# Minibinder variants against a bacterial polymerase nucleotidyl transferase domain-containing protein

Target sequence: MHRETLRRMLREHGVRNPRLFGSVARGVDHEGSDVDLLVDLPDGMSLFGVLRLQEDLESVLGVAVDLVPEAGLRDSVRRDVQRDLIPL

Starting binder: MIEEEIAFLREEVAEAERQYPRSMRKIRRLYVDPDKPITLESLANYRRAFFGDPEIAEAILALAEAEQ

In silico complex, binder last:
């Protein structure tokens, strides 16, 4: 797991409070599984800012990284995501 | 003002879907039903999540509720 590289790139882009969820957080991931991160975005990052950062992270890490802002999540999704969070 | 923000968000989402279709399908599942057209509610959720201005997102949501 490339946690230190991921933390550094997120911090450099102002992305805060990254928390793992999904298959990686539950310990049931396969090689090549997406890395799902619940995050707090800086003001003004925009949808394209997130998408570009995800592309850059995948290029560096060799696996897909999904950056999921916690704001705006539907309540049912928020509850499901919050069950298994592991701070990055 | 609100109408201008709605138009901006629709344009941003449409362009994101063209450039990042796989990522946008994943993102939509977290905020709205991925198999339906973008609604005002979905635009409010996107505004809240990605642009950080909850007052505008709440105004869009209030408009969506009035239209339903």

All structures and binding effects described here were computed, and would take experiments to confirm.

## V13M/Y20W/A49F

In the starting binder, V13 grazed target L47, Y20 lay against target F48 and L51 and hydrogen-bonded to E55, and A49 met target P69. The V13M/Y20W/A49F variant came out behind in the prediction. W20 kept the tyrosine's contacts and added target R52, but F49 shifted to target A71 and G72, which binder R48 lost. The larger ring at position 49 may have displaced its neighbor.

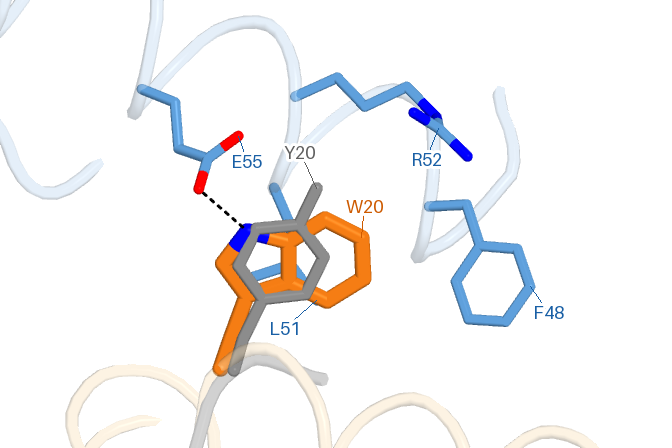
Y20W beside target F48, L51, R52 and E55, with the old side chain gray, the new one orange and target residues blue. Dashes in these pictures mark polar contacts in a single prediction; some don't hold up in repeat predictions, and the text doesn't count them.

## S23R/V32L/F51H

S23, in the binder's second helix, brushed target L51 and Q54, while loop residues V32 and F51 grazed target R74 and rested on target S46, respectively. The calculation strongly favored S23R/V32L/F51H, which became the running best. R23 formed salt bridges with target E58 and D66, H51 made backbone hydrogen bonds with target G44 and M45, and L32 remained peripheral. Either set of polar contacts could have contributed.

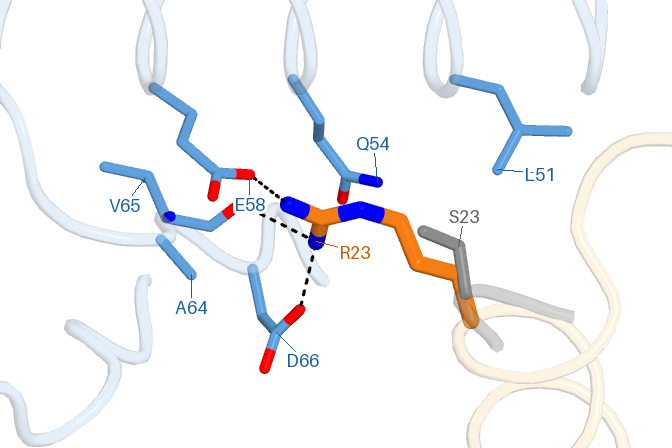
S23R with target L51, Q54, E58, V65 and D66.

## E5T/Q19L/Y46F

Binder E5 had no lasting target contact, Q19 skimmed target F48, and Y46 leaned on target L47. E5T/Q19L/Y46F was predicted to be harmful. The replacements made much the same contacts, but binder Y20 lost its hydrogen bond to target E55, suggesting an indirect cost.

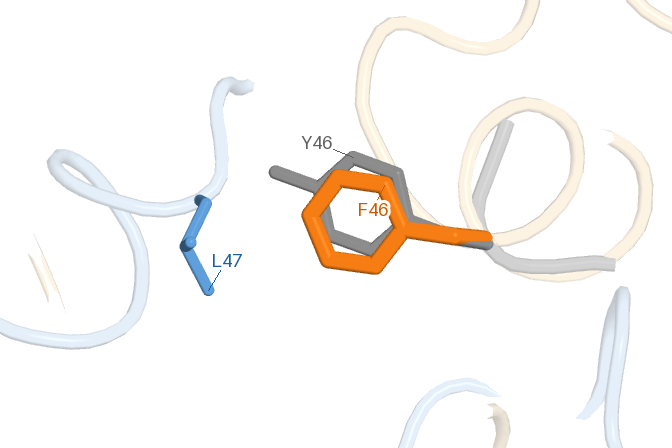
Y46F next to target L47.

## E12N/E15M/Q19L

Along the binder's first helix, E12 and E15 lay against target F48, which Q19 touched lightly. E12N/E15M/Q19L fell far behind the running best in the prediction. M15 stayed on the target ring, but N12 barely reached it, and binder Y20 lost target E55. The shorter side chain at position 12 may have loosened this edge of the interface.

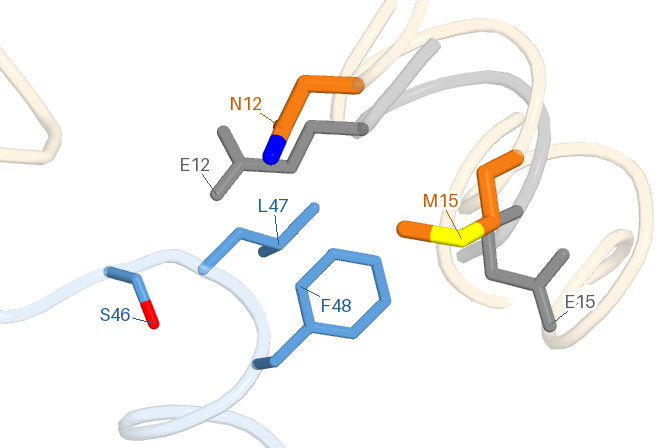
E12N and E15M near target S46, L47 and F48.

## R29W/N45Q

Binder R29 made a backbone hydrogen bond to target R74, and N45, in the third helix, contacted target G72. R29W/N45Q was disfavored by the calculation. Both interactions survived and W29 also reached target V77, so the contacts did not explain the result.

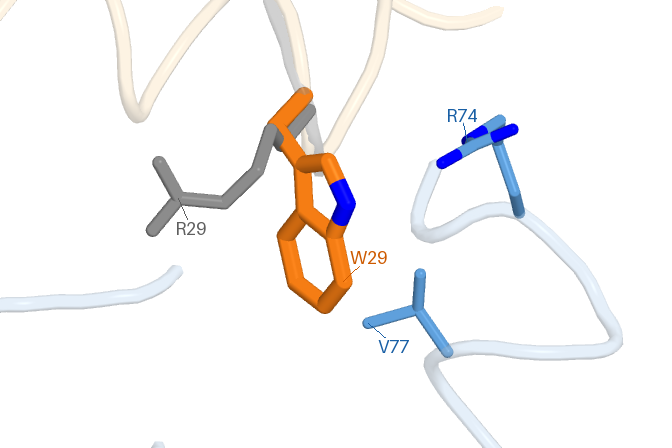
R29W with target R74 and V77.

## E15F/R23S

Binder E15 rested on target F48, while R23 touched target L51 and Q54 and paired with E58 and D66. E15F/R23S was predicted to stabilize the complex and became the running best. F15 remained against target F48, and the restored serine kept only target L51. Aromatic packing plausibly suited F48 better than a carboxylate did, although neither change was tested alone. The arginine's salt bridges appeared dispensable.

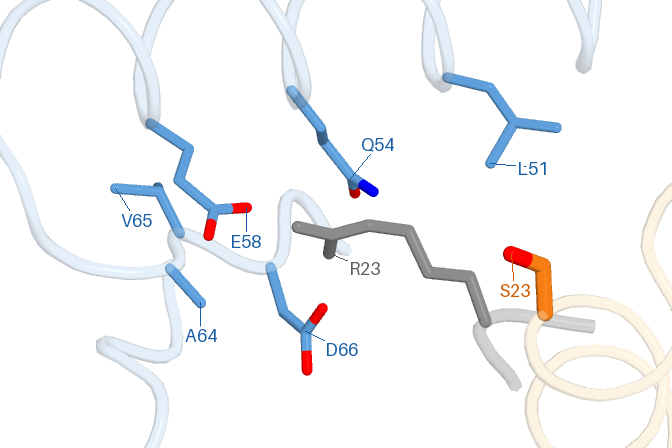
R23S with target L51, Q54, E58 and D66.

## A49W/F50M

Binder A49 sat against target P69, and the adjoining loop residue F50 nestled among target L41, S46, L47, V50 and P69. A49W/F50M was strongly disfavored by the calculation. No reliable binding arrangement emerged. Tryptophan may have crowded a tight spot, or flexible methionine may have replaced the flat ring poorly.

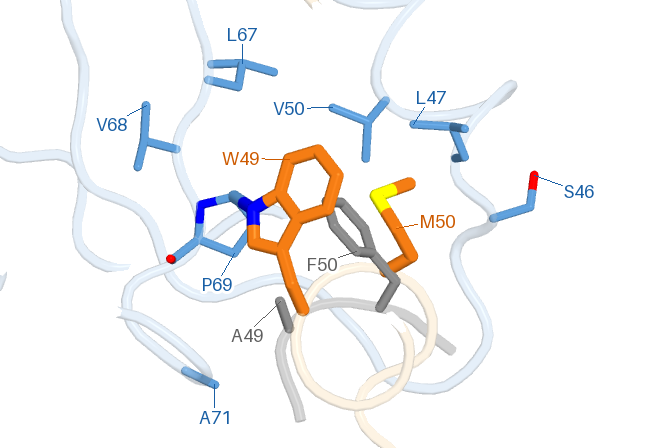
F50M and A49W among target S46, L47, V50, P69 and A71.

## Y31N/R48K

Binder Y31 hydrogen-bonded to the backbone of target P69 and covered P69, G72 and L73, while binder R48 lay along target A71 and G72. Y31N/R48K came out far behind in the prediction, and the binder could not be placed with confidence. Asparagine was probably too short to supply both the packing and the hydrogen bond, though the lysine may also have mattered.

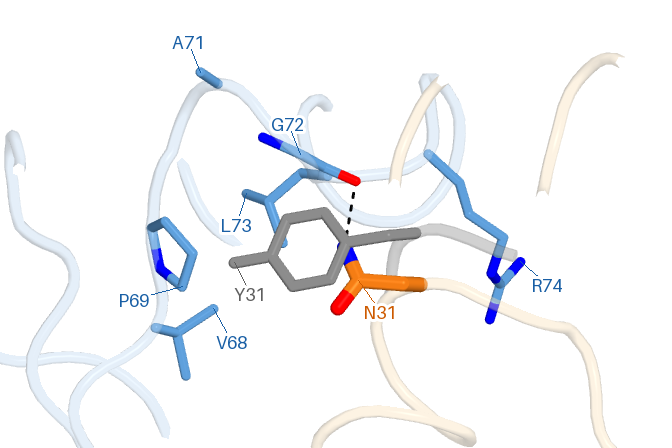
Y31N beside target P69, G72 and L73.

## S23V/F50I

Binder S23 touched target L51, and F50 occupied the largely nonpolar patch around target L47 and V50. S23V/F50I was predicted to be very harmful, leaving the binding geometry uncertain. Branched isoleucine may not have fitted where a ring did, and valine, a modest helix former, could have added to the cost.

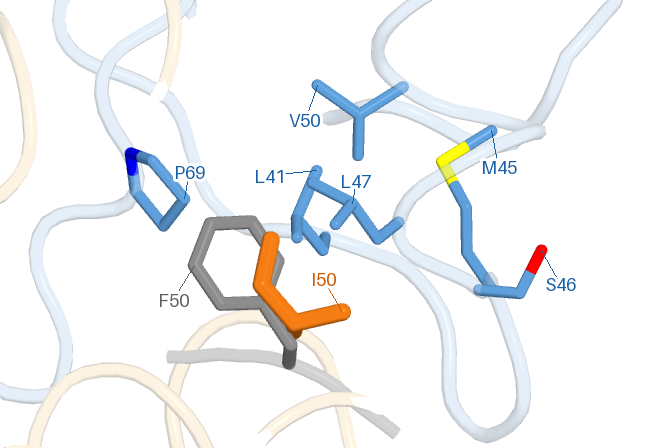
F50I among target L41, S46, L47, V50 and P69.

## I27R/R48V/F50D

Binder I27 and F50 both contacted target L47, and R48 met target A71 and G72. The calculation heavily disfavored I27R/R48V/F50D and gave no trustworthy pose. Burying charged groups against nonpolar target residues would cost them their hydration, a likely contributor here.

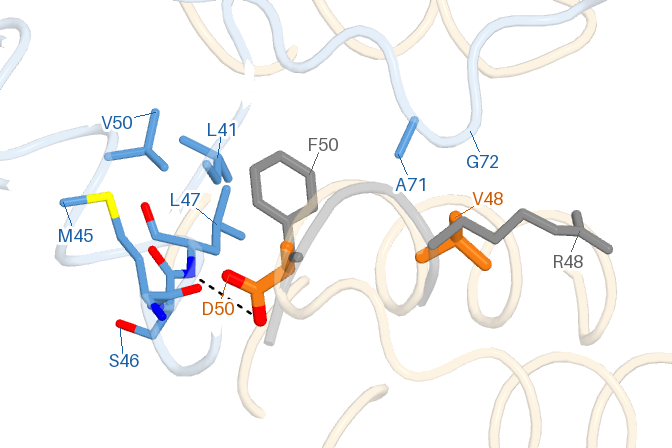
F50D and R48V with target L41, L47, V50, A71 and G72.

## Y20F/L32F

In the binder's loops, Y20 covered target F48 and L51, and L32 grazed target R74. Y20F/L32F was predicted to destabilize the complex markedly. F20 kept both partners and F32 gained a backbone hydrogen bond to target R74, while binder Y31 lost its packing against target P69. These small shifts did not account for so large a penalty.

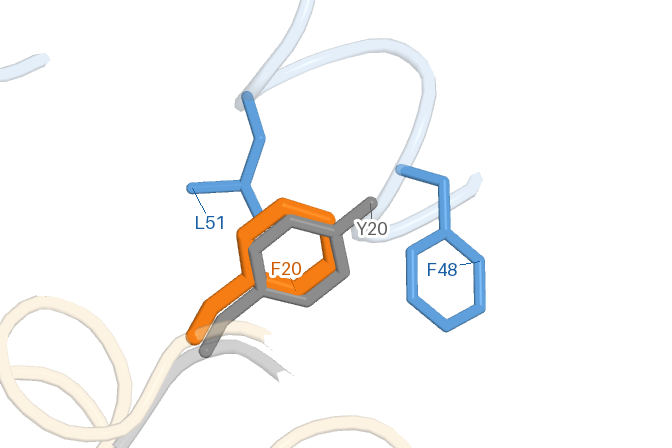
Y20F against target F48 and L51.

## L32K/A49G

Binder L32 lay at the fringe of target R74, and the A49 methyl group met target P69. In the prediction, L32K/A49G finished far behind. Both new residues touched the target only lightly, and binder N45 and R48 lost target G72. Glycine may have loosened the third helix, and lysine brought a positive charge near the target arginine.

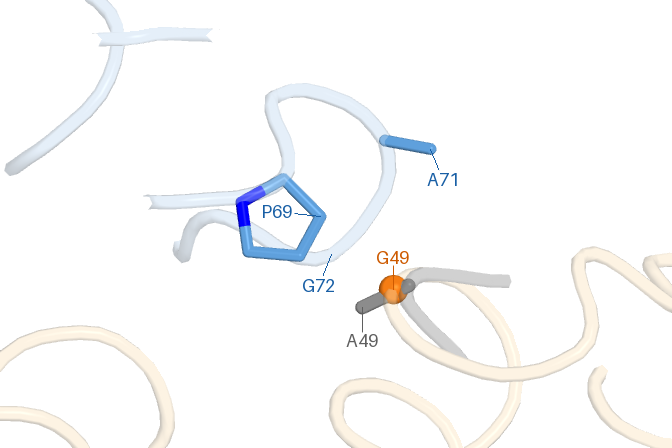
A49G near target P69, A71 and G72.

## F15M/R48L/A49L

Binder F15 contacted target F48, R48 contacted target A71 and G72, and A49 contacted target P69. F15M/R48L/A49L was predicted to do considerable harm. M15 held its partner, but L48 had no stable contact and L49 moved to target A71. As with phenylalanine at position 49, extra bulk seemed to disturb the seating of the third helix.

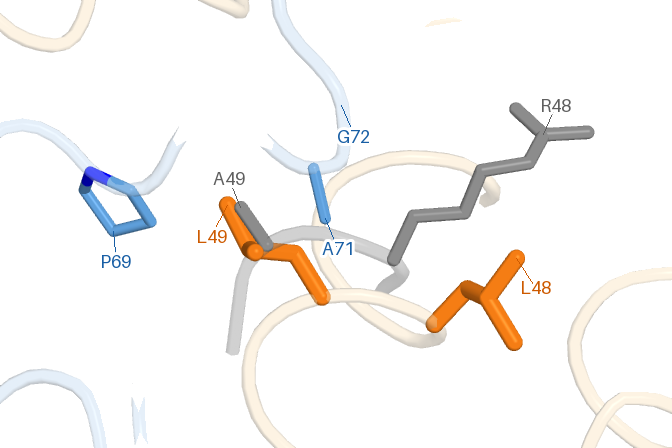
A49L and R48L with target P69, A71 and G72.

## E12Q/N45W

Binder E12 lay against target F48, and N45 against target G72. E12Q/N45W was sharply disfavored by the calculation. Q12 only skimmed its partner, and W45 stayed on target G72 while binder R48 lost both A71 and G72. The indole may have pushed the arginine aside, though weaker packing at position 12 was another candidate.

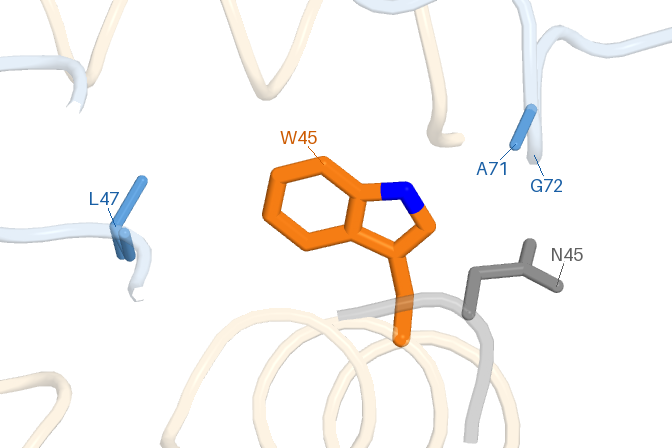
N45W near target L47, A71 and G72, with the old binder overlaid on the new pose.

## R29K/L32Y

Binder R29 made a backbone hydrogen bond to target R74, which L32 brushed. The prediction put R29K/L32Y far behind the running best. Both contacts persisted, and binder M24 replaced I27 against target L47, leaving no clear structural explanation.

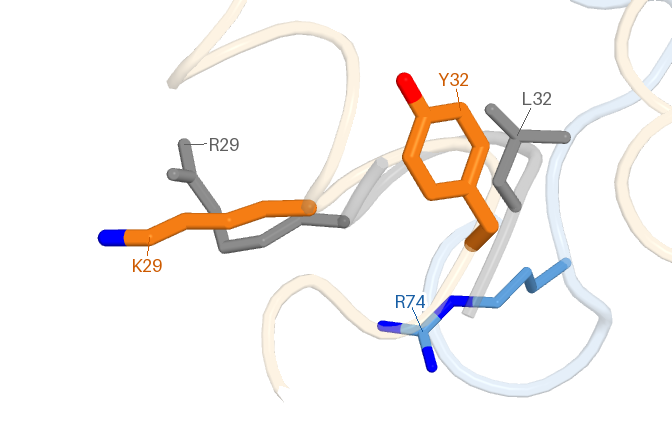
R29K and L32Y beside target R74.

## F15K/L30W

Binder F15 rested on target F48, while L30, in the second helix, fitted against target V68 and L73 and shared a backbone hydrogen bond with R74. F15K/L30W was predicted to destabilize the complex greatly. K15 still touched target F48, and W30 added target D66 and V77. The wider contact may have reflected crowding, and lysine offered no aromatic surface.

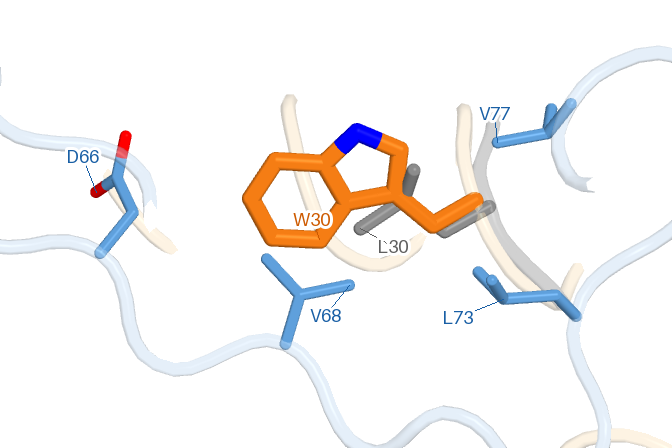
L30W with target D66, V68, L73 and V77.

## L30Y/Y46F/H51L

Binder L30 met target V68 and L73, Y46 grazed target L47, and H51 paired with the backbone of target G44 and M45. The calculation strongly disfavored L30Y/Y46F/H51L. Y30 added target V77 and F46 settled against target L47, but L51 lost the hydrogen bond to target G44. That loss, or an oversized ring at position 30, may have outweighed the added packing.

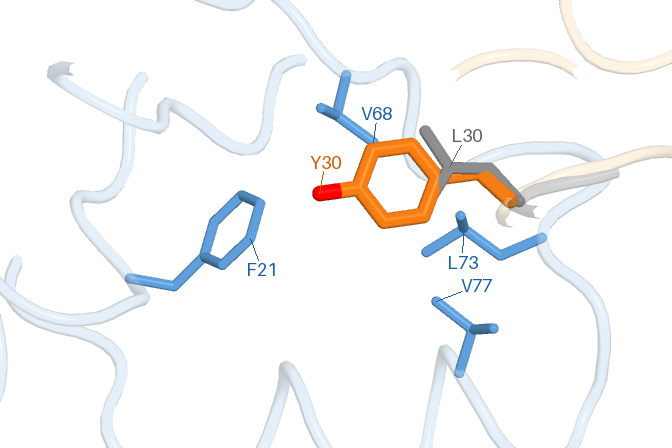
L30Y with target F21, V68, L73 and V77.

## E15F/V32L/F51H and what the target favored

The best design overall carried E15F/V32L/F51H and came out far ahead of the start in the prediction, with a confidently modelled interface.

Final binder: MIEEEIAFLREEVAFAERQYPRSMRKIRRLYLDPDKPITLESLANYRRAFHGDPEIAEAILALAEAEQ

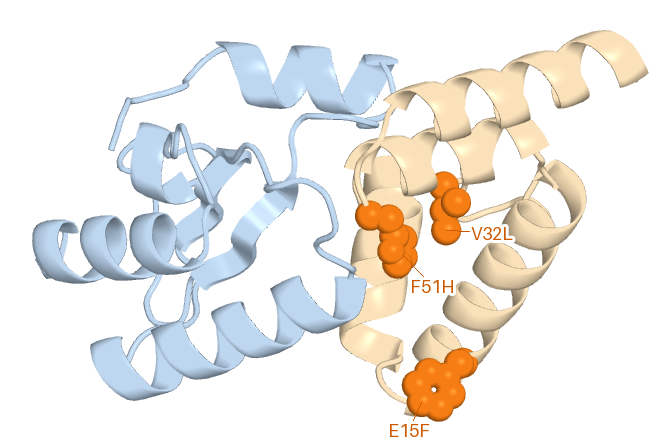
The final complex, with the target pale blue, the binder pale orange and side chains that differ from the start as orange spheres.

Because changes always came in groups, the preferences at single positions remained inferences. The predictions favored aromatic binder residues over the target's nonpolar surfaces: F50 among target L41, L47, V50 and P69, F15 and Y20 around target F48, and Y31 across target P69, G72 and L73, where it also supplied a hydrogen bond. They favored aliphatic L30 against target V68 and L73, and small A49 against target P69, leaving room for binder N45 and R48 near target G72. At the edges, the preferred design had E12 against target F48, L32 near target R74, and H51 paired with the backbone of target G44 and M45.

The predictions disfavored variants that removed the ring at binder position 31 or 50, enlarged position 30, replaced A49 with glycine or something bulky, or put charges at positions 27 and 50. Added contacts alone were a poor guide, since several larger side chains reached more of the target in variants that were predicted to bind less well.